The target was an archaeal MoaD/ThiS family protein, with the sequence: MLAKEDLSLRVKVRVFARLRELLKNREIEVEMGDGATVKDLLSILVEKYGEELREYLFLKDGSLKDHFVIYINGVSLNEAGGVHGILRNGDIVAILPPISGG

The starting design was a 70-residue minibinder: RELLLAPQEYNGYDFFLIQDKDGEILFLAFDKDGNQMEMEKIPVKEINPEIAEKIVEEKKEKYIKKYLLQ

Modelled complex:
């Protein structure tokens, strides 16, 4: 249920590998209200794609699993303010698979 | 800075560079199922979007020729 404020943010979510299979898309657009965070975005994705995505992304306590690498406009999530970081119109959020060293 | 650079795709495979927390530039390739197929350290001193795009394109083409074409 949206308030009187506009849905004025469009965020692209680019996914790879296993997530691409789960979402059945390489890239999706998500419309959100002003002030929306990365955590809000992830919640919208879970609502849209269901329990399999929730279990893939989150621990049982509701916190985001720490082995995913998330980038906002090419910058890592930690440097972009974490899951509480505020999204802007036109942001591109990339969710990468776990990357293992050698 | 930790960066994601120049993501490209071919036939369901994903190719990109990252700059890790230590400043190393790594080329990565993943198959359709999420398996990591390549990780190669790239010895460059300076990285920008244009350079990254050329590197990924070159490495992607080599990977395709070696493993995906007959």
């Amino acid at each position: 249920m949206l308030a009187k404020e506009d849905l004025s943010l469009r965020v692209k979510v680019r996914v790879f590998a296993r997530l691409r299979e789960l979402l059945k898309n390489r890239e999706i657009e998500v419309e959100m209200g002003d002030g929306a965070t990365v955590k809000d975005l992830l919640s919208i994705l879970v609502e849209k794609y269901g329990e399999e995505l929730r279990e893939y992304l989150f621990l049982k306590d509701g916190s985001l699993k720490d082995h995913f690498v998330i980038y906002i406009n090419g910058v890592s999530l930690n440097e972009a303010g974490g899951v509480h970081g505020i999204l802007r119109n036109g942001d591109i959020v990339a969710i990468l698979p776990p990357i293992s060293g050698g | 800075r930790e960066l994601l650079l120049a993501p490209q795709e071919y036939n369901g495979y994903d190719f990109f560079l990252i700059q890790d927390k230590d400043g190393e530039i790594l080329f990565l390739a993943f198959d359709k199922d999420g398996n990591q197929m390549e990780m190669e350290k790239i010895p460059v001193k300076e990285i920008n979007p244009e350079i990254a795009e050329k590197i990924v394109e070159e490495k992607k083409e080599k990977y395709i020729k070696k493993y995906l074409l007959q």

The site on the target centred on a mostly nonpolar strip formed by F16, Y71, L96 and the beginning of the C-terminal tail, P97 to I99. On one side lay the G74 to S76 loop and the helical E79, and on the other the basic residues R14, R18, R20 and R26. The binder covered this surface mainly with its first three strands and nearby loops. All structures and outcomes described here came from computational prediction, and none was measured. Each mutant was built on the current lead and compared with it, beginning with the starting design.

L3Y/L4H/D14V/Q36V ranked far lower. No reliable pose emerged, so only the old contacts offered clues. In the binder's first strand, L3 had grazed the target, while L4 had packed against target Y71 and L96 and made a backbone hydrogen bond with G74. Binder D14 had formed a salt bridge with target R20, and binder Q36 a hydrogen bond to the S100 backbone. A polar histidine in a greasy spot and valines in place of polar partners were all plausible costs.

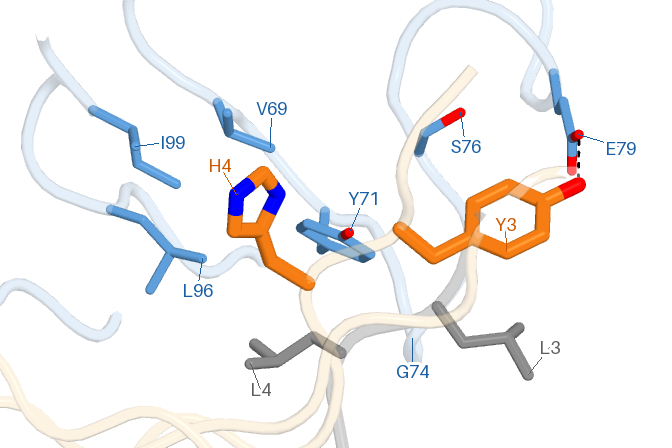
L4H and L3Y are shown near target Y71, G74 and L96, with old side chains in gray, new ones in orange and target residues in blue. Only one of the repeated predictions is pictured each time, with dashes for its possible hydrogen bonds; only those that persist from model to model count as bonds in the text.

F30Y/M39N came out about level with the current lead and was not kept. In the third strand, binder F30 had packed against target P97 and I99; tyrosine lay against P97 and P98 and hydrogen-bonded to the P98 backbone. In the fourth strand, asparagine exchanged the methionine's contact with target G101 for a hydrogen bond to the S100 backbone. The new polar bonds may simply have offset the packing given up.

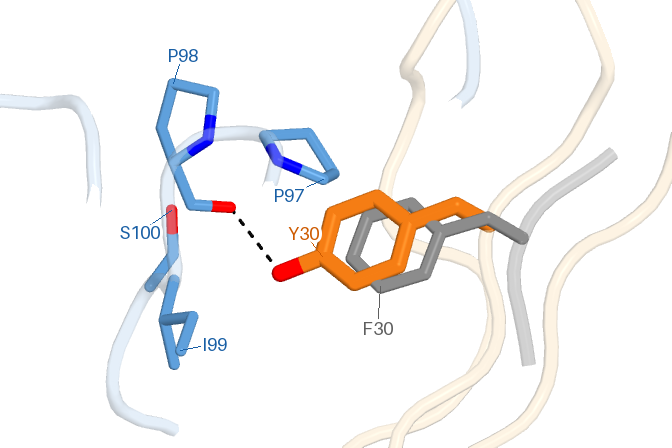
F30Y is shown beside target P97, P98, I99 and S100.

With E9Q/D31N/K32E, the ranking was essentially unchanged, and the starting design stayed. Binder E9, in the first strand, had formed a salt bridge with target R26, and the neutral glutamine still rested against that arginine. Binder loop positions 31 and 32 went from brushing target A17 to brushing R20. The charge at position 9 therefore seemed dispensable in this combination.

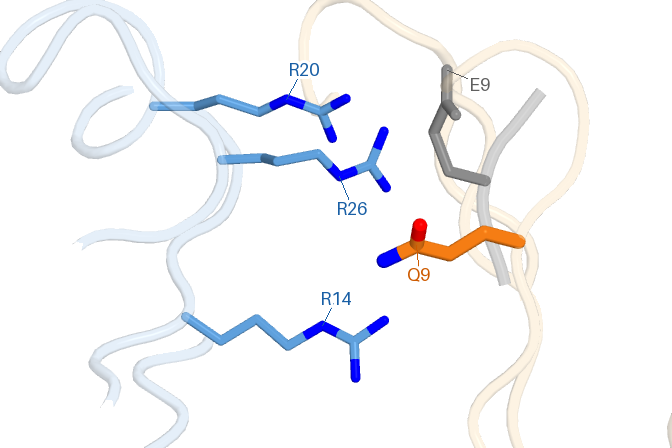
E9Q is shown with target R14, R20 and R26.

R1Y/F16L fell far behind in the prediction and could not be placed confidently on the target. Binder R1 had lain against target V75 and paired with E79, while binder F16, in the second strand, had covered L96 and I99. Tyrosine could not supply the positive charge, and leucine presumably filled the central nonpolar patch less well than a broad, flat ring.

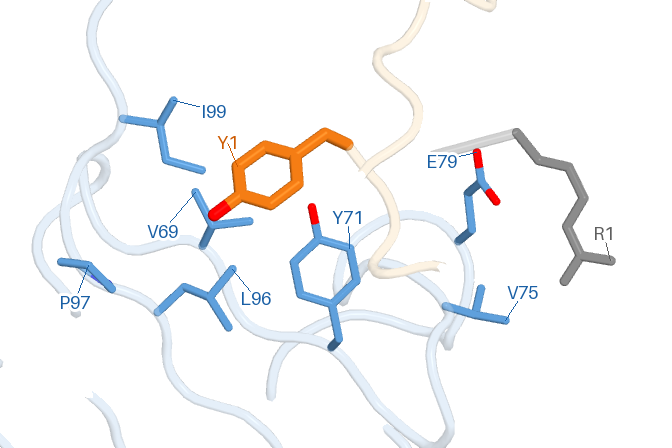
R1Y is shown near target V75 and E79, with the mutant laid onto the earlier design's pose.

Q8D/G12Y ranked lower, again without a dependable pose. Binder Q8 had made no steady contact, but the backbone of G12, in the loop between the first two strands, had hydrogen-bonded to target R20. Glycine allows backbone angles that are difficult for other residues, so tyrosine may have distorted this turn. An effect of Q8D could not be excluded.

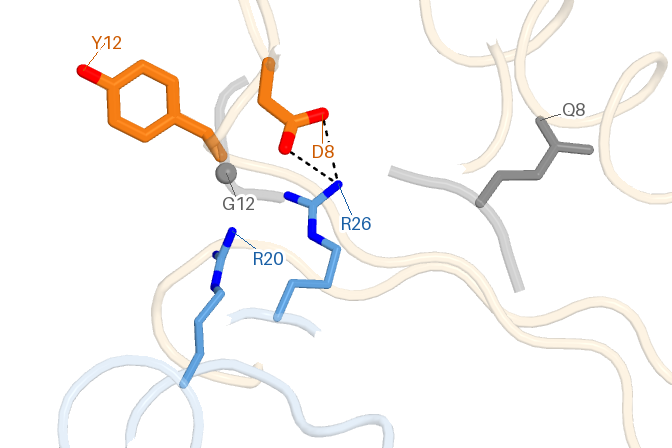
G12Y and Q8D are shown with target R20 and R26.

Predicted affinity was higher for E9D/D22E/M37L, which became the current lead. Binder E9 had paired with target R26, and the shorter aspartate formed salt bridges with both R14 and R26. Binder positions 22 and 37 had no steady target contact before or after. A carboxylate shared between arginines was the visible change, though the other substitutions could have contributed through the binder's own fold.

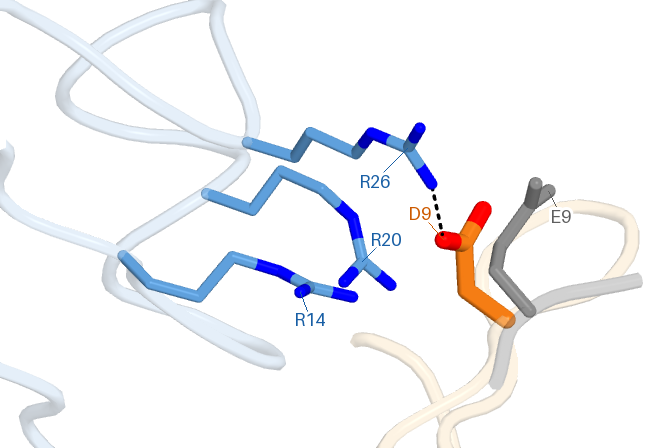
E9D is shown among target R14, R20 and R26.

R1S/M39K came out behind in the prediction. In the current lead, binder R1 only grazed target E79. Serine hydrogen-bonded to target Y71, S76 and E79, but binder E2 lost its hold on S76 and binder L3 moved against Y71 and G74. Lysine at position 39 traded packing on target G101 for a hydrogen bond to the S100 backbone. The N-terminus had apparently slipped along the target, and its new bonds may not have repaid the loss of the old ones.

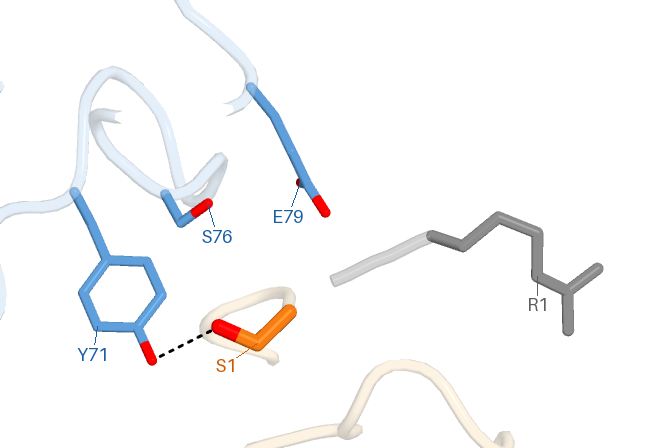
R1S is shown with target Y71, S76 and E79, with the old binder laid onto the new pose.

P7T/M39K ranked higher and was carried forward. Threonine, in the first strand, packed against target F16 as proline had, and lysine again left target G101 to bond with the S100 backbone. Binder F16 shifted from target I99 toward target F16 and P97. Threonine favors strands and restores the backbone NH that proline lacks, so it may have helped the sheet settle. Since M39K had now appeared in both a better and a worse mutant, its own contribution was unclear.

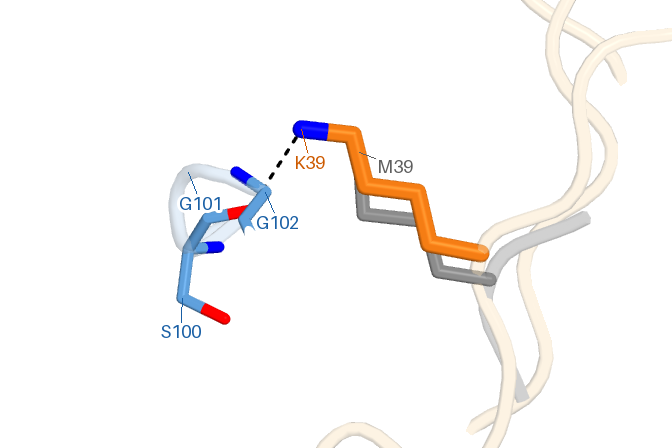
M39K is shown beside target S100, G101 and G102.

For E2I/L4M/D14E/F16M, predicted affinity was far lower, and no trustworthy pose was found. Binder E2 had hydrogen-bonded to target S76 and E79, and D14 to the A17 backbone alongside its R20 salt bridge. Binder L4 and F16 had both packed against target L96. Three of the substitutions looked conservative, but flexible methionines and a longer acid may have kept the chemistry while losing the shape.

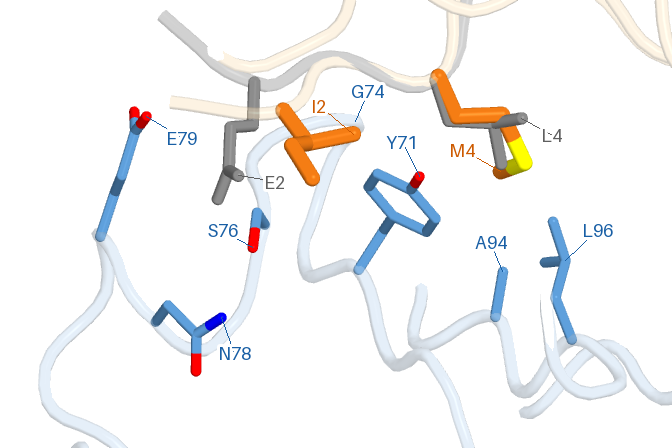
E2I and L4M are shown near target Y71, S76, E79 and L96, with the mutant laid onto the earlier design's pose.

D14A/F16I/F30Y/D33P ranked far below the current lead. Alanine still touched target F16 but lost the bonds to A17 and R20, and isoleucine kept target F16 and L96 but no longer reached P97. Binder Y30 again bonded to the target P98 backbone, while position 33 remained peripheral. Binder G12 and K32 also lost their backbone bonds to target R20 and R18, although binder D9 picked up R20. Because F30Y had been tolerated earlier, the loosened network around D14 and the missing ring at position 16 were likelier causes.

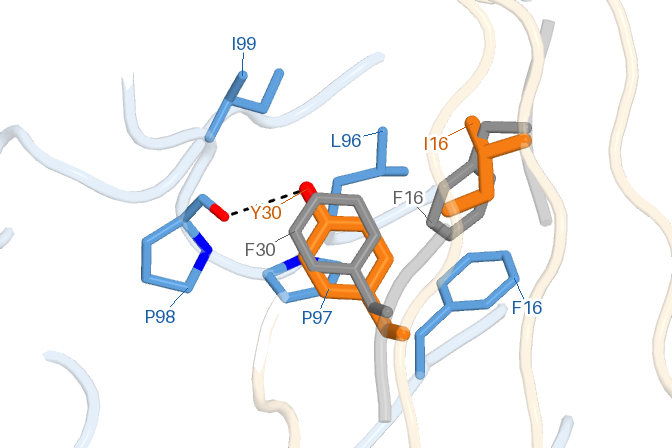
F30Y and F16I are shown against target F16, L96, P97, P98 and I99.

L4Y/T7F/D31L also came out far behind in the prediction. Tyrosine kept the leucine's contacts and added packing on target G74 and A94, phenylalanine reached target R26 as well as F16, and position 31 still only skimmed A17. Elsewhere, binder D14 gained a salt bridge with target R26, but binder G12 lost its bond to R20 and F30 left P98. The larger rings touched more of the target, yet may have pushed the rest of the sheet out of place.

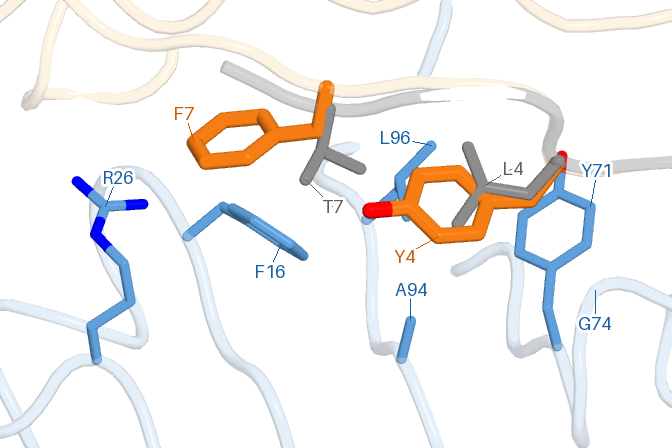
L4Y and T7F are shown with target F16, R26, Y71, A94 and L96.

E2Q/L4F/I18F had a far lower predicted affinity. Glutamine removed the like-charge approach of binder E2 to target E79, but also lost its hydrogen bonds to S76 and E79. Binder F4 added contact with target A94, and F18, in the second strand, pressed on Y71 and I99, which isoleucine had only brushed. Binder L3 came away from target V75. Added bulk may have lifted the N-terminus off its site.

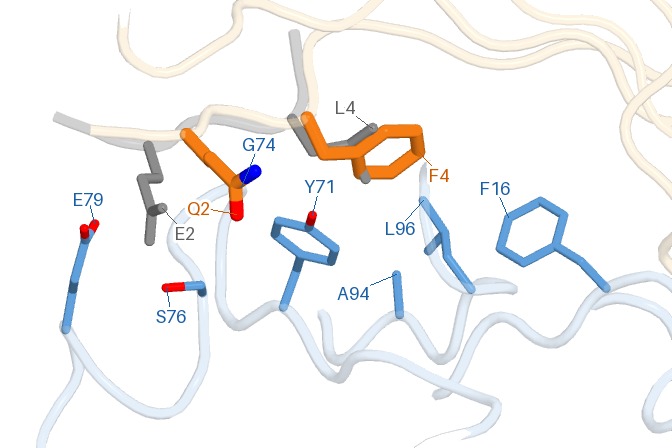
E2Q and L4F are shown near target Y71, S76, E79, A94 and L96.

The mutant L3H/L4F/I18E/K39R ranked far lower and had no well-defined pose. Binder L3 had packed against target V75, L4 against Y71 and L96, and K39 had bonded to the S100 backbone. Besides enlarging position 4 and making position 3 more polar, the substitutions put a charge at position 18, close to target Y71 and I99. Shielding a carboxylate from water there would probably have been costly.

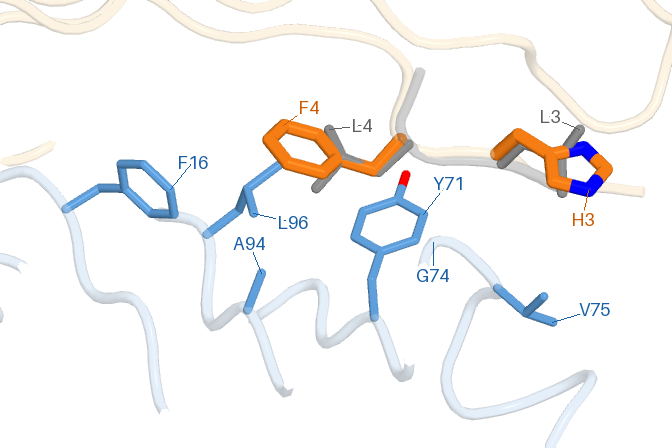
L4F and L3H are shown with target Y71, G74, V75 and L96.

L4V/G12E/D14Y likewise finished far behind in the prediction, its placement uncertain. Valine may have been too short to span target Y71 and L96 as leucine had. The other substitutions replaced binder G12 and D14, both of which had held target R20, so the binder was probably weakened at both ends of the site.

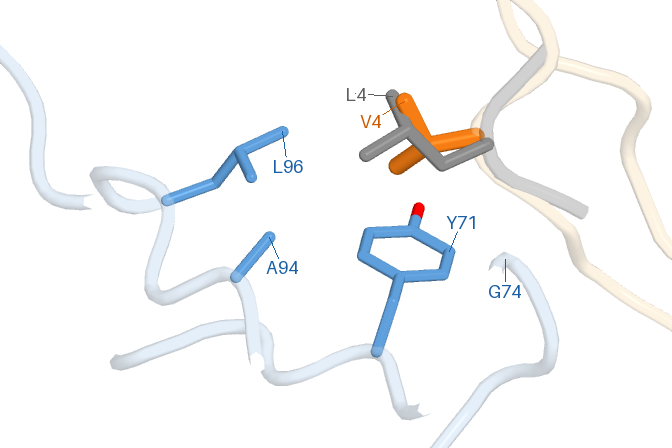
L4V is shown near target Y71, G74, A94 and L96, with the mutant laid onto the earlier design's pose.

R1S/P43F made no real difference to the ranking and was not retained. Binder R1 formed a salt bridge with target E79 in this lead, whereas serine hardly touched it; binder loop position 43 had no steady contact in either form. The salt bridge, which came and went between leads, appeared to be worth little. Unlike the earlier R1S mutant, this one showed no loss of the bonds between binder E2 and target S76.

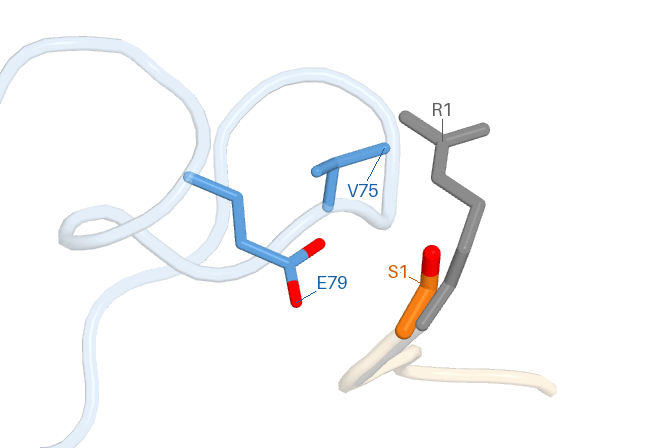
R1S is shown beside target V75 and E79.

D9E/E24Q/E38K/L68I came out ahead in the prediction and became the current lead. Binder D9 had by then been pairing with target R26 alone, and the restored glutamate reached both R20 and R26. Binder positions 24 and 38, in strands, and 68, in the helix, made no steady target contact. Aspartate and glutamate had each now featured in an improvement, suggesting that bridging neighboring arginines mattered more than a particular length. The accompanying substitutions, two of which made the binder less negative, could also have helped.

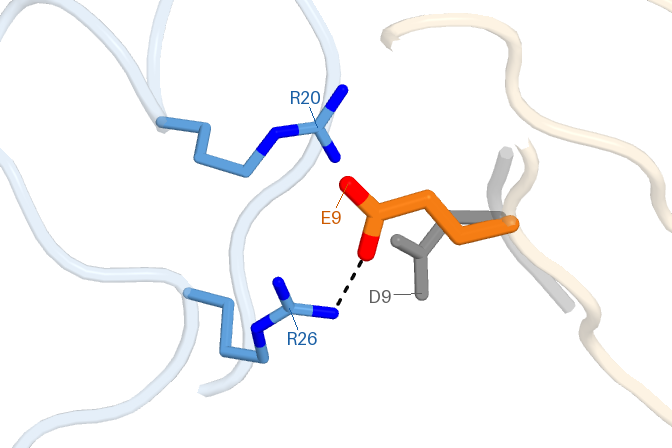
D9E is shown with target R20 and R26.

Predicted affinity was far lower with E2M/L3E/L4F. Methionine preserved the backbone bonds to target S76 and E79 but lost the glutamate's other contacts there. Binder E3 gave up the leucine's packing on target V75, while F4 spread onto G74 and A94. Intact backbone bonds were apparently not enough without suitable side chains along this stretch.

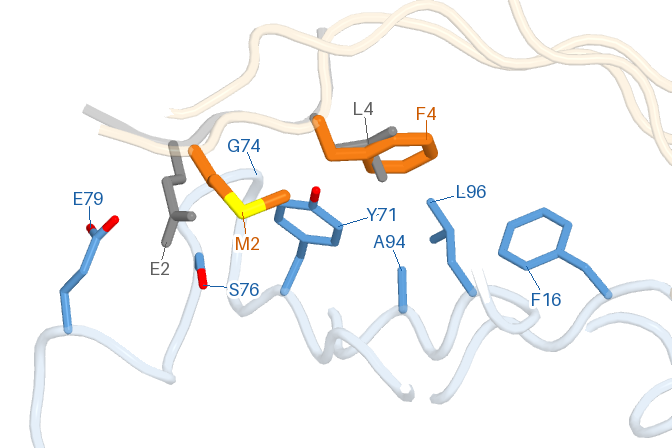
E2M and L4F are shown near target Y71, G74, S76, E79 and L96.

R1E/L4F/Q36T ranked far lower. Binder E1 brought a negative charge near target E79, which arginine had only grazed, and T36 kept the glutamine's hydrogen bonds to S100. Binder F4 again added target G74 and A94, while binder F30 lost P98 and K39 lost S100. Charge repulsion may have contributed, as may a ring too large to let the sheet sit properly against the tail.

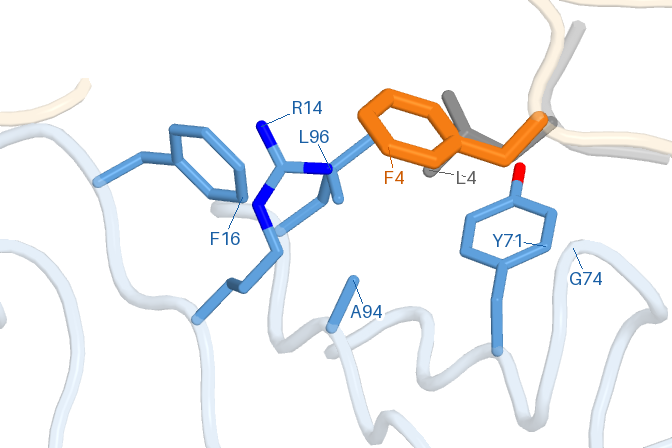
L4F is shown with target Y71, G74, A94 and L96.

The best design overall was the lead produced by D9E/E24Q/E38K/L68I: RELLLATQEYNGYDFFLIQDKEGQILFLAFDKDGNQLKKEKIPVKEINPEIAEKIVEEKKEKYIKKYILQ

It ranked far higher than the starting design and had a confidently predicted interface. It carried P7T/D22E/E24Q/M37L/E38K/M39K/L68I, with position 9 back at its original glutamate. Of the changed residues, only T7 and K39 steadily touched the target, and T7 now also hydrogen-bonded to target R14.

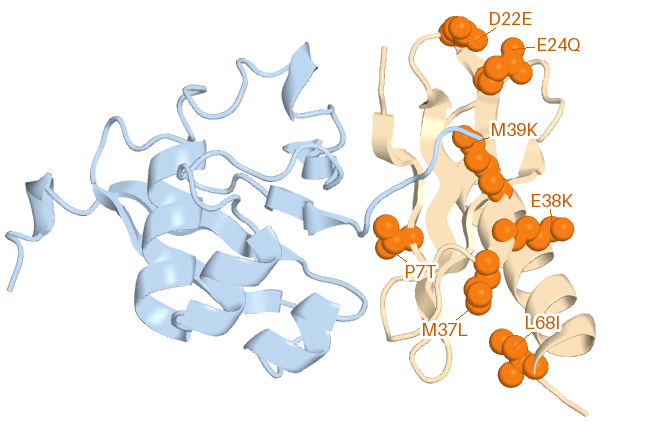
The whole final complex is shown with the target in pale blue, the binder in pale orange and side chains that differ from the start as orange spheres.

The predictions favored a closely fitted nonpolar center: leucine at binder position 4 against target Y71 and L96, phenylalanine at 16 against target F16, L96 and P97, and L28 with an aromatic residue at 30 along P97 to I99. At the basic edge, they favored binder D14 and G12 holding target R20, an acid at 9 able to bridge arginines, and threonine at 7. At the opposite edge, binder E2 against target S76 and L3 against V75 were preferred, while polar side chains at 36 and 39 suited target S100. Binder position 1 could do without its arginine.

Every mutant that altered binder position 2, 3, 4, 14, 16 or 18 ranked far lower, although those substitutions always came in combination, so the individual costs remained uncertain. The predictions thus argued against resizing L4, removing the ring at 16, replacing the glycine at 12, placing charge against the nonpolar strip, or adding bulk merely to touch more of the target.